# Designing a nanobody against a VOC domain-containing protein

Our target is a VOC domain-containing protein: MKLNQVTVSVTDYGAAVDFYTRLGLRQIVDAPPRYARFETPSGETFSIHLADEVGSSTTVYFEVEDVDAFVAALDLPLAEAPADQDWLWREARLADPSGNIVCIYHAGDNRRFPPWRIGD

Our starting nanobody, numbered sequentially along its chain, is: QVQLVESGGGLVQAGGSLRLSCAASGSSSRSYIMGWYRQAPGKQRELVAAIGSDGKTEYADSVKGRFTISRDNAKNTVYLQMNSLKPGDTAVYYCNLLVLFGPGNKQYWGQGTQVTVSS

In silico complex, binder last:
């Protein structure tokens, strides 16, 4: 089993395509005004679809090697600047034009194998 | 509970200026983005400008160089200075506050303020 595709709802198709392209995703499907699909450099897929409203509880995470350098190069408004978290991840948060939260993070081995992992 | 109160809209001639304000109440300082959206009749709501907790700004291409977003963190207030207004800027302008609550988030919207630009 692989979790390798996520879809978010957006309220402005063109603005969303611009945002995710600027984030570094490559668009692989263009079906305006309703649907676009992107791929990461490692081959995971991410899609947007046009909706009247967005959900507010889901955060999409993109892992990068250097969080600080990545968000500095983006030069976009941040909701939360790069910081080390108590769960041993380094994270920064921004929002797409529709208000979907995107987390740029680095966790390395601590993503799957934190010191408090259960079921060893 | 967060409430957003917009002000500063109205009727203005093309080439004129307006300054919109949006005051947030019921919330203290925390990680958030403030922004302005607009919606003209028969069109989708679009992002006009946003300002992050880090002070960085982003603008729609249609308003770059004419509009300036700013925030006063002490007053929990965001401003939109709109210069060189065009009839195409006519819309209801909505204040937006996106607040982080741990891993979760919440968007809050103002009631909207009408901006009408006459030729």
């Amino acid at each position: 089993m692989k979790l390798n595709q996520v879809t978010v709802s957006v309220t402005d198709y063109g603005a969303a395509v611009d945002f995710y392209t600027r984030l570094g995703l490559r668009q692989i499907v263009d079906a305006p005004p309703r649907y676009a699909r992107f791929e990461t450099p490692s081959g995971e897929t991410f899609s947007i679809h046009l909706a009247d409203e967005v959900g507010s509880s889901t955060t999409v995470y993109f892992e990068v090697e250097d969080v600080d350098a990545f968000v500095a190069a983006l030069d976009l408004p941040l909701a939360e600047a790069p910081a080390d978290q108590d769960w041993l991840w380094r994270e920064a948060r921004l929002a797409d034009p529709s208000g979907n939260i995107v987390c740029i993070y680095h966790a390395g081995d601590n993503r799957r194998f934190p010191p408090w992992r259960i079921g060893d | 509970q967060v409430q957003l109160v917009e002000s500063g809209g109205g009727l203005v001639q093309a080439g004129g200026s307006l300054r919109l304000s949006c005051a947030a109440s019921g919330s203290s300082s925390r990680s958030y983005i403030m922004g302005w959206y607009r919606q003209a009749p028969g069109k989708q709501r679009e992002l006009v400008a946003a300002i992050g907790s880090d002070g960085k700004t982003e603008y729609a291409d249609s308003v770059k160089g004419r509009f300036t977003i700013s925030r006063d963190n002490a007053k929990n207030t965001v401003y939109l200075q709109m210069n060189s207004l065009k009839p195409g800027d006519t819309a209801v302008y909505y204040c937006n506050l996106l607040v982080l609550f741990g891993p979760g988030n919440k968007q809050y919207w103002g009631q909207g303020t009408q901006v009408t630009v006459s030729s």

The structures and binding effects that follow may be plausible, but all are computed and none is measured.

1. Our first candidate carries S31T+A50V+L100F, and its complex with the target is predicted to be less tight than the starting design's. The changes add nonpolar bulk to the nanobody's three binding loops, CDR1, CDR2 and CDR3 respectively. Neither design can be placed reliably on the target, so contacts offer no explanation. The start remains our baseline.

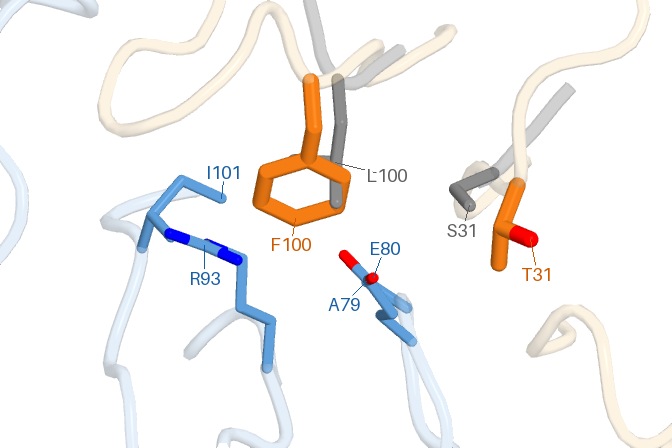
L100F and S31T near target A79, E80, R93 and I101, with old side chains gray, new ones orange and target residues blue. Only one of the repeated predictions is pictured each time, with dashes for its possible hydrogen bonds; the text follows the consensus of the predictions, so the two can differ.

2. Against the target, the S53Y variant is expected to perform worse than the baseline. A small CDR2 serine becomes a large aromatic residue, but with the binding position still uncertain, we cannot say what the ring meets. We keep serine.

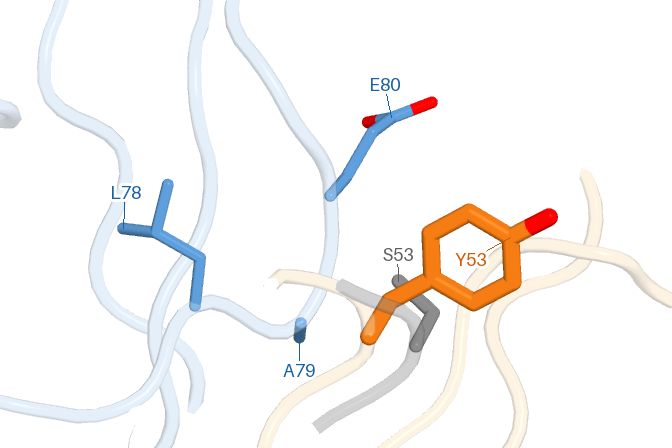
S53Y beside target L78, A79 and E80.

3. Our model suggests that D54N enhances recognition of the target. The nanobody now settles into a defined position, where N54, in CDR2, hydrogen-bonds to the backbone of target L76 and L78 and rests against P77 and L78. Asparagine can donate hydrogen bonds to backbone carbonyls, which a charged aspartate cannot, and that probably anchors it to this target loop. This candidate becomes the baseline.

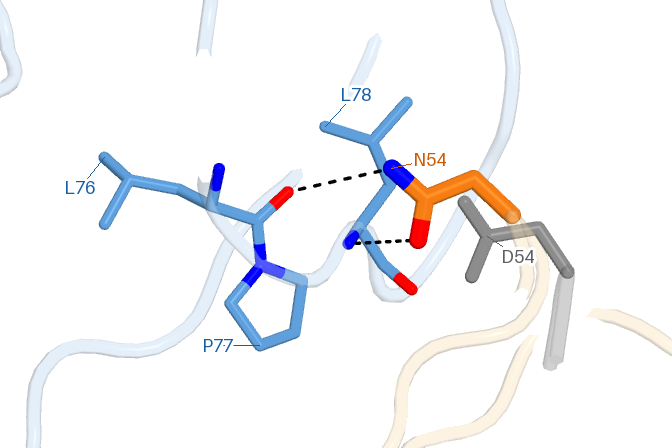
D54N beside target L76, P77 and L78.

4. With I33Y, the complex is predicted to be less tight than the baseline's. The isoleucine, in CDR1, sits against a nonpolar patch formed by target L78, A79 and A95, and with tyrosine there is no longer a dependable binding position. Perhaps this version of the interface cannot adjust to the larger ring. Isoleucine stays.

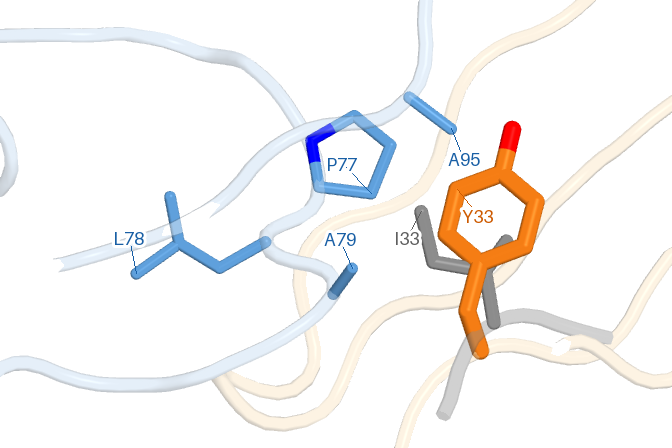
I33Y with target P77, L78, A79 and A95.

5. The K56I variant is expected to perform better against the target than the baseline. In CDR2, the lysine hydrogen-bonds to the backbone of target L74 and touches D75. Isoleucine gives up that bond but lies along D75, L76 and P77, while the nanobody's L100 trades contact with target E80 for I101. Covering this partly nonpolar stretch seems worth more than one polar bond. We carry K56I forward.

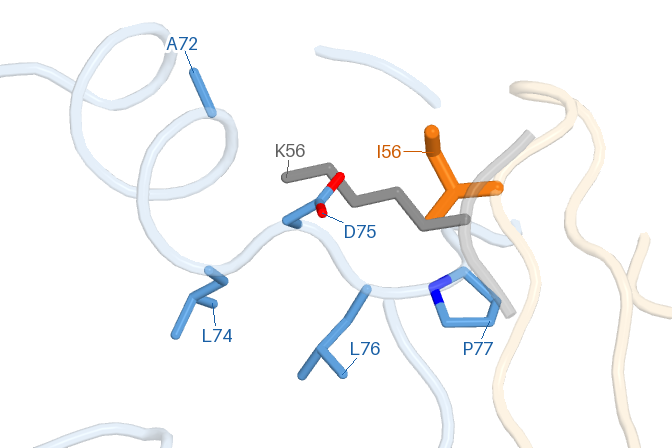
K56I with target A72, L74, D75, L76 and P77.

6. Our model suggests that L100I has little effect on recognition. Both side chains at this CDR3 position touch target A79, R93 and I101. They match in size and nonpolar character, and the site apparently tolerates either branching pattern. The baseline stands.

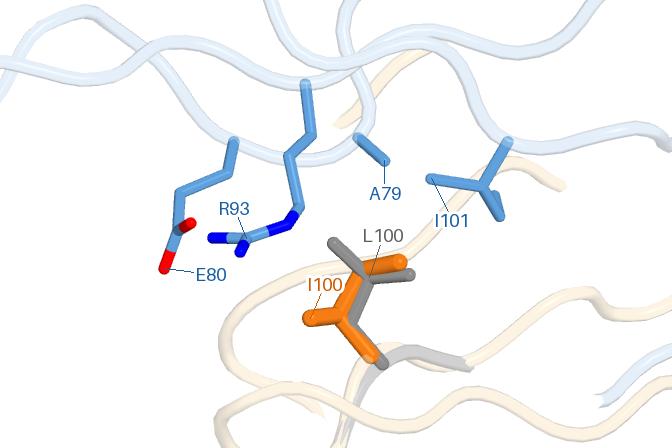
L100I with target A79, E80, R93 and I101.

7. The P103S variant is predicted to form a complex about as tight as the baseline's. This CDR3 proline only grazes target T59, and serine makes no lasting contact, so there seems little to lose in this arrangement. We keep proline.

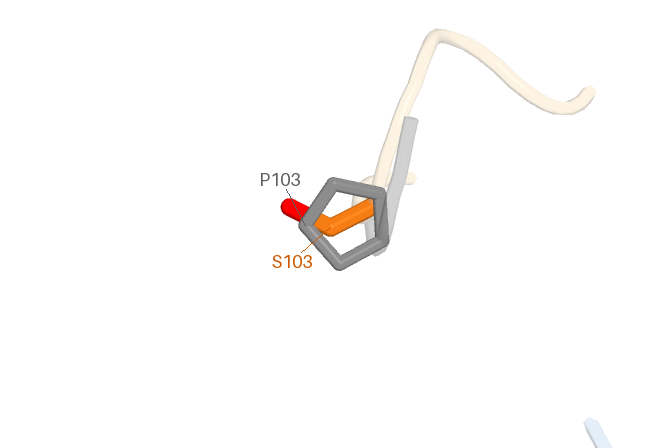
P103S, with no target residue close enough to be drawn.

8. Against the target, the N54D variant is expected to perform far worse than the baseline. Restoring aspartate removes the amide that bonds to the backbone of target L76 and L78, and the defined binding position disappears. Seeing the effect in both directions strengthens the inference that this spot needs a neutral hydrogen-bond donor. N54 stays.

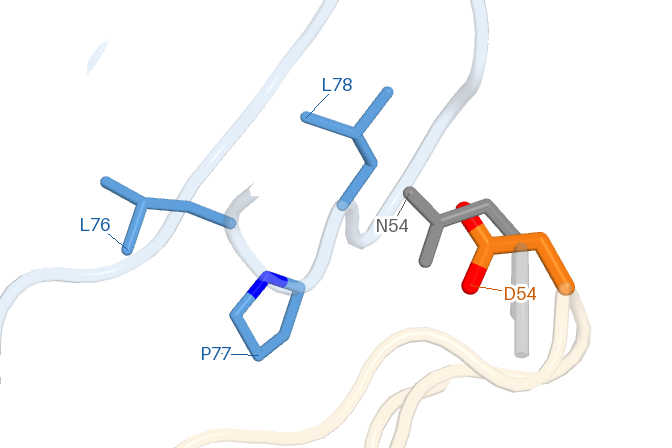
N54D, with the variant laid onto the earlier design's pose, beside target L76, P77 and L78.

9. Our model suggests that S53W severely hinders recognition. The serine pairs its backbone with that of target L78 and also hydrogen-bonds to the backbone of L78 and A79. With tryptophan, the nanobody cannot be placed with any certainty. Where two main chains run so close, a large ring probably lacks room, which would also fit the earlier tyrosine result. We discard the change.

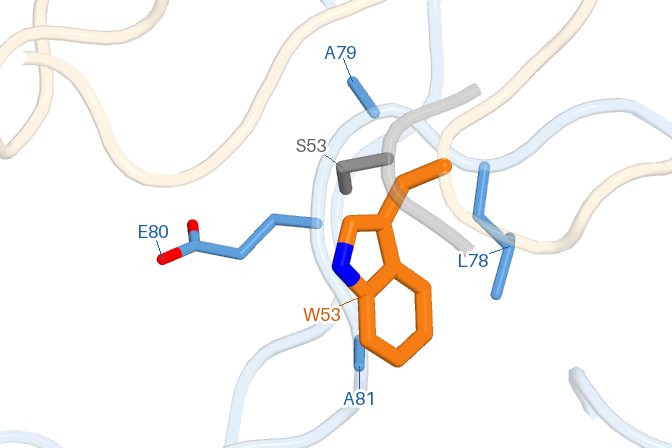
S53W with target L78, A79, E80 and A81.

10. With L98D, the complex is predicted to be much less tight than the baseline's. This CDR3 leucine leans on target G99 and I101, and the aspartate variant finds no settled position. Burying a charge against a nonpolar surface means shedding water with nothing to compensate, a likely cause of the loss. Leucine stays.

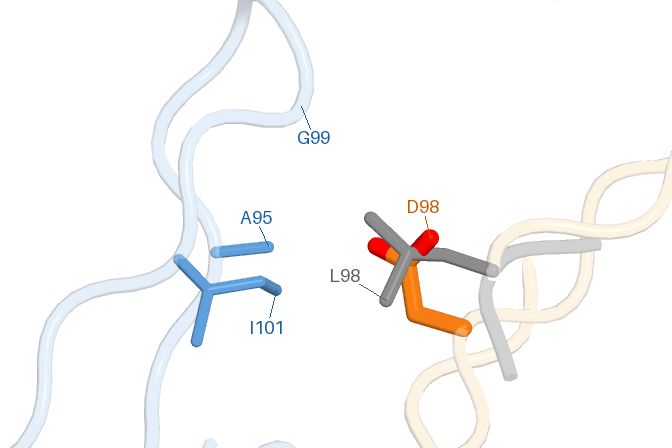
L98D with target A95, G99 and I101.

11. The E58D variant is expected to outperform the baseline against the target. Both acids at this CDR2 position form a salt bridge with R22, on a target helix, and touch P77, so the contacts do not explain the gain. The shorter side chain may simply give up less freedom in making the same bridge. E58D joins the baseline.

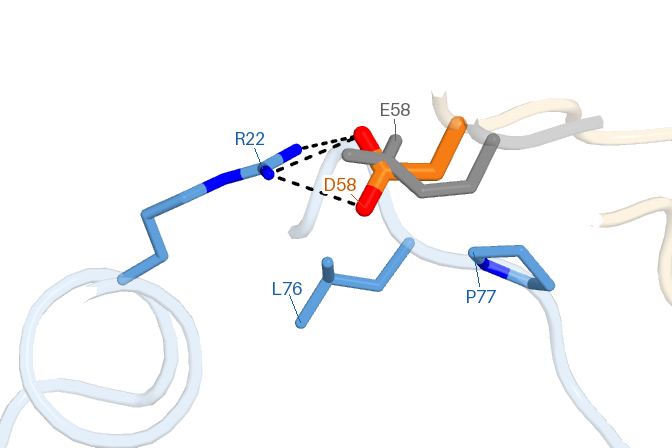
E58D with target R22, L76 and P77.

12. Our model suggests that I33Y+L100I+Q107Y enhances recognition. Y33 keeps target A79 and A95 and exchanges L78 for P77, while I100 keeps A79 and R93 and exchanges I101 for E80. In CDR3, where Q107 only brushes target S98 and G99, Y107 lies against G99 and hydrogen-bonds to its backbone. The nanobody's P103 also reaches target W87, although its Y32 and S53 lose their bonds to A79 and its L98 leaves G99. Since I33Y alone was unfavorable and L100I neutral, it is tempting to credit Q107Y, but it is never tried alone and the baseline has moved since those tests. We carry all three forward.

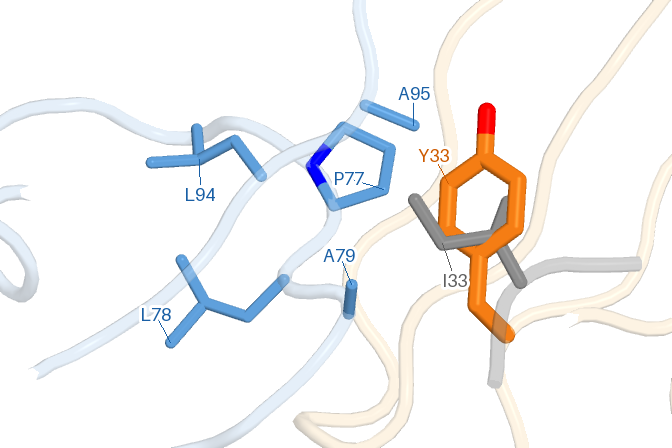
I33Y with target P77, L78, A79, L94 and A95.

13. The Y33L+I100N+N105Y variant is predicted to form a much looser complex than the baseline. L33 retains only target A79, and N100 swaps its nonpolar contacts for a hydrogen bond to E80. In CDR3, Y105 keeps the asparagine's contact with target I101 and adds contacts and hydrogen bonds with E80 and R93. Elsewhere, the nanobody's Q44 loses its bond to the backbone of target A51, and its P103 leaves W87. The new polar bonds apparently cannot repay the lost packing, though we cannot single out one change. The baseline stands.

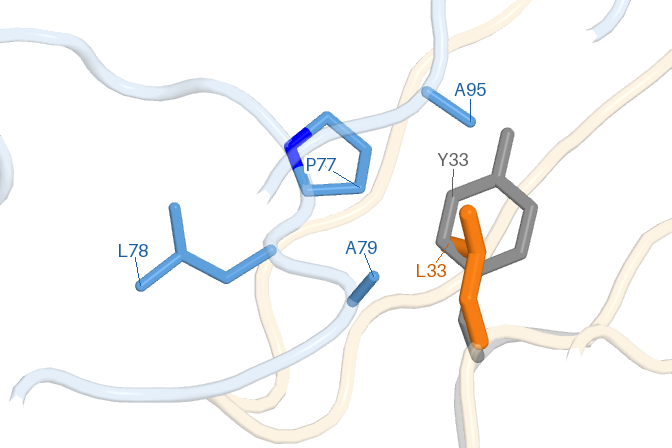
Y33L with target P77, L78, A79 and A95.

14. Against the target, the S53V+N105E+Y107E variant is expected to perform far worse than the baseline. The old residues bond to the backbone of target L78, touch I101 and cover G99, respectively, whereas the variant has no reliable placement. Two new negative charges facing uncharged surface are a plausible cause, but this candidate cannot separate the three changes. We take none of them.

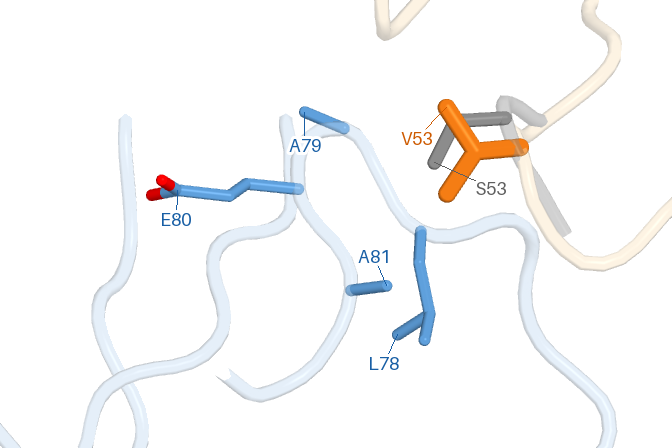
S53V with target L78, A79, E80 and A81.

15. Our model suggests that D58K+P103N+Y107R strongly hinders recognition. The baseline uses these positions to bridge to target R22, touch W87 and bond to G99, and the variant has no clear binding position. Lysine would face a like charge in R22, and the other two changes remove rings from uncharged contacts. Any of these could contribute, and the baseline stays.

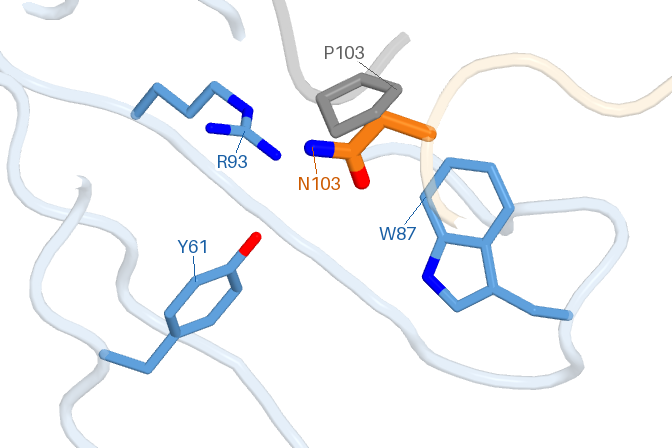
P103N with target Y61, W87 and R93.

16. With N105P, the complex is predicted to be far less tight than the baseline's. Proline still touches target I101, as asparagine does, but the losses lie elsewhere: the nanobody's Q44, I100 and P103 part from target A51, A79 and W87, respectively. Proline restricts the backbone and lacks an amide hydrogen, so it may reshape CDR3 and shift the whole nanobody. We keep asparagine.

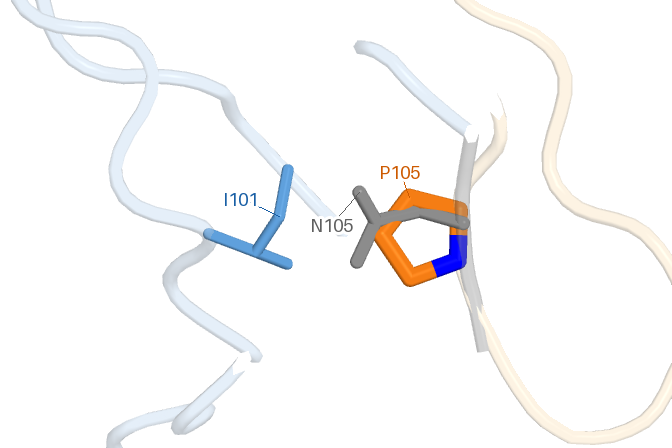
N105P beside target I101.

17. The S53V variant is expected to perform better against the target than the baseline. Valine preserves the backbone pairing with target L78, gives up serine's additional hydrogen bond there, and nestles against L78, A79, E80 and A81. It seems large enough to fill the space without the crowding we suspect for aromatic rings. This also points to the glutamates, singly or together, as the trouble in candidate 14. We keep S53V.

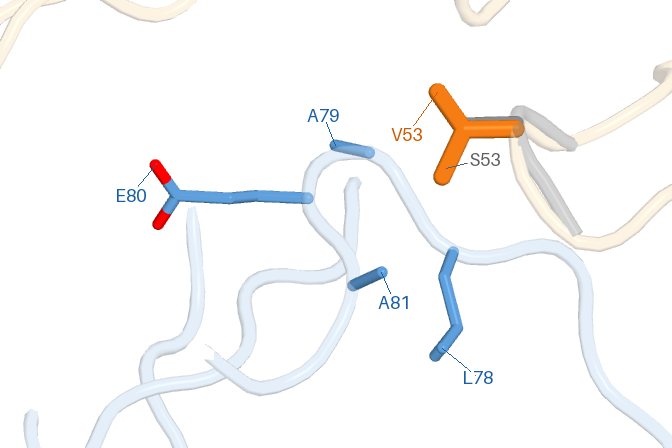
S53V with target L78, A79, E80 and A81.

Our best design therefore carries I33Y+S53V+N54-side amide change D54N+K56I+E58D+L100I+Q107Y, with a confidently modelled interface and far better predicted binding than the start: QVQLVESGGGLVQAGGSLRLSCAASGSSSRSYYMGWYRQAPGKQRELVAAIGVNGITDYADSVKGRFTISRDNAKNTVYLQMNSLKPGDTAVYYCNLLVIFGPGNKYYWGQGTQVTVSS

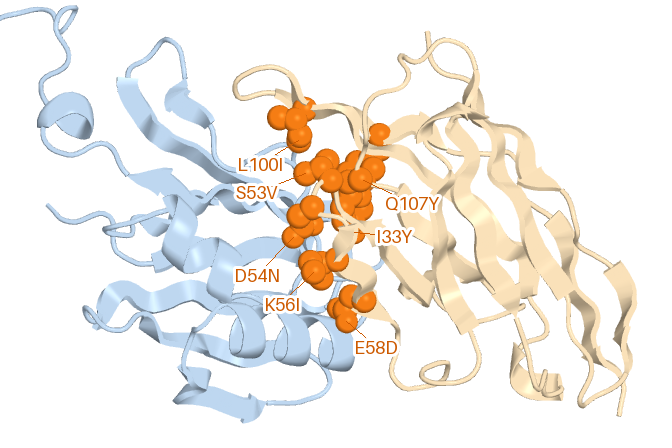
The whole final complex, with the target pale blue, the nanobody pale orange and side chains that differ from the start as orange spheres.

So what does this target want? The predictions favor a nanobody whose CDR2 follows the target loop from D75 to A81. That calls for a compact nonpolar side chain at 53, a neutral hydrogen-bond donor at 54, a nonpolar residue at 56, and an acid at 58, preferably aspartate, to meet target R22.

Beside that loop, they favor covering target A79 and the strand residues R93, A95, G99 and I101 with leucine at nanobody position 98, leucine or isoleucine at 100, and asparagine at 105. The tyrosines at 33 and 107 are supported only in combination. The framework also takes part, with Y37 and L47 at target P97 and Q44 at target A51, while its E46 sits near the like-charged target D12, and none of these is varied here.

The predictions argue against large rings at nanobody position 53, aspartate at 54 or 98, and proline at 105. Less firmly, because the changes come in groups, they also discourage a positive charge opposite target R22 and charged residues at 105 and 107.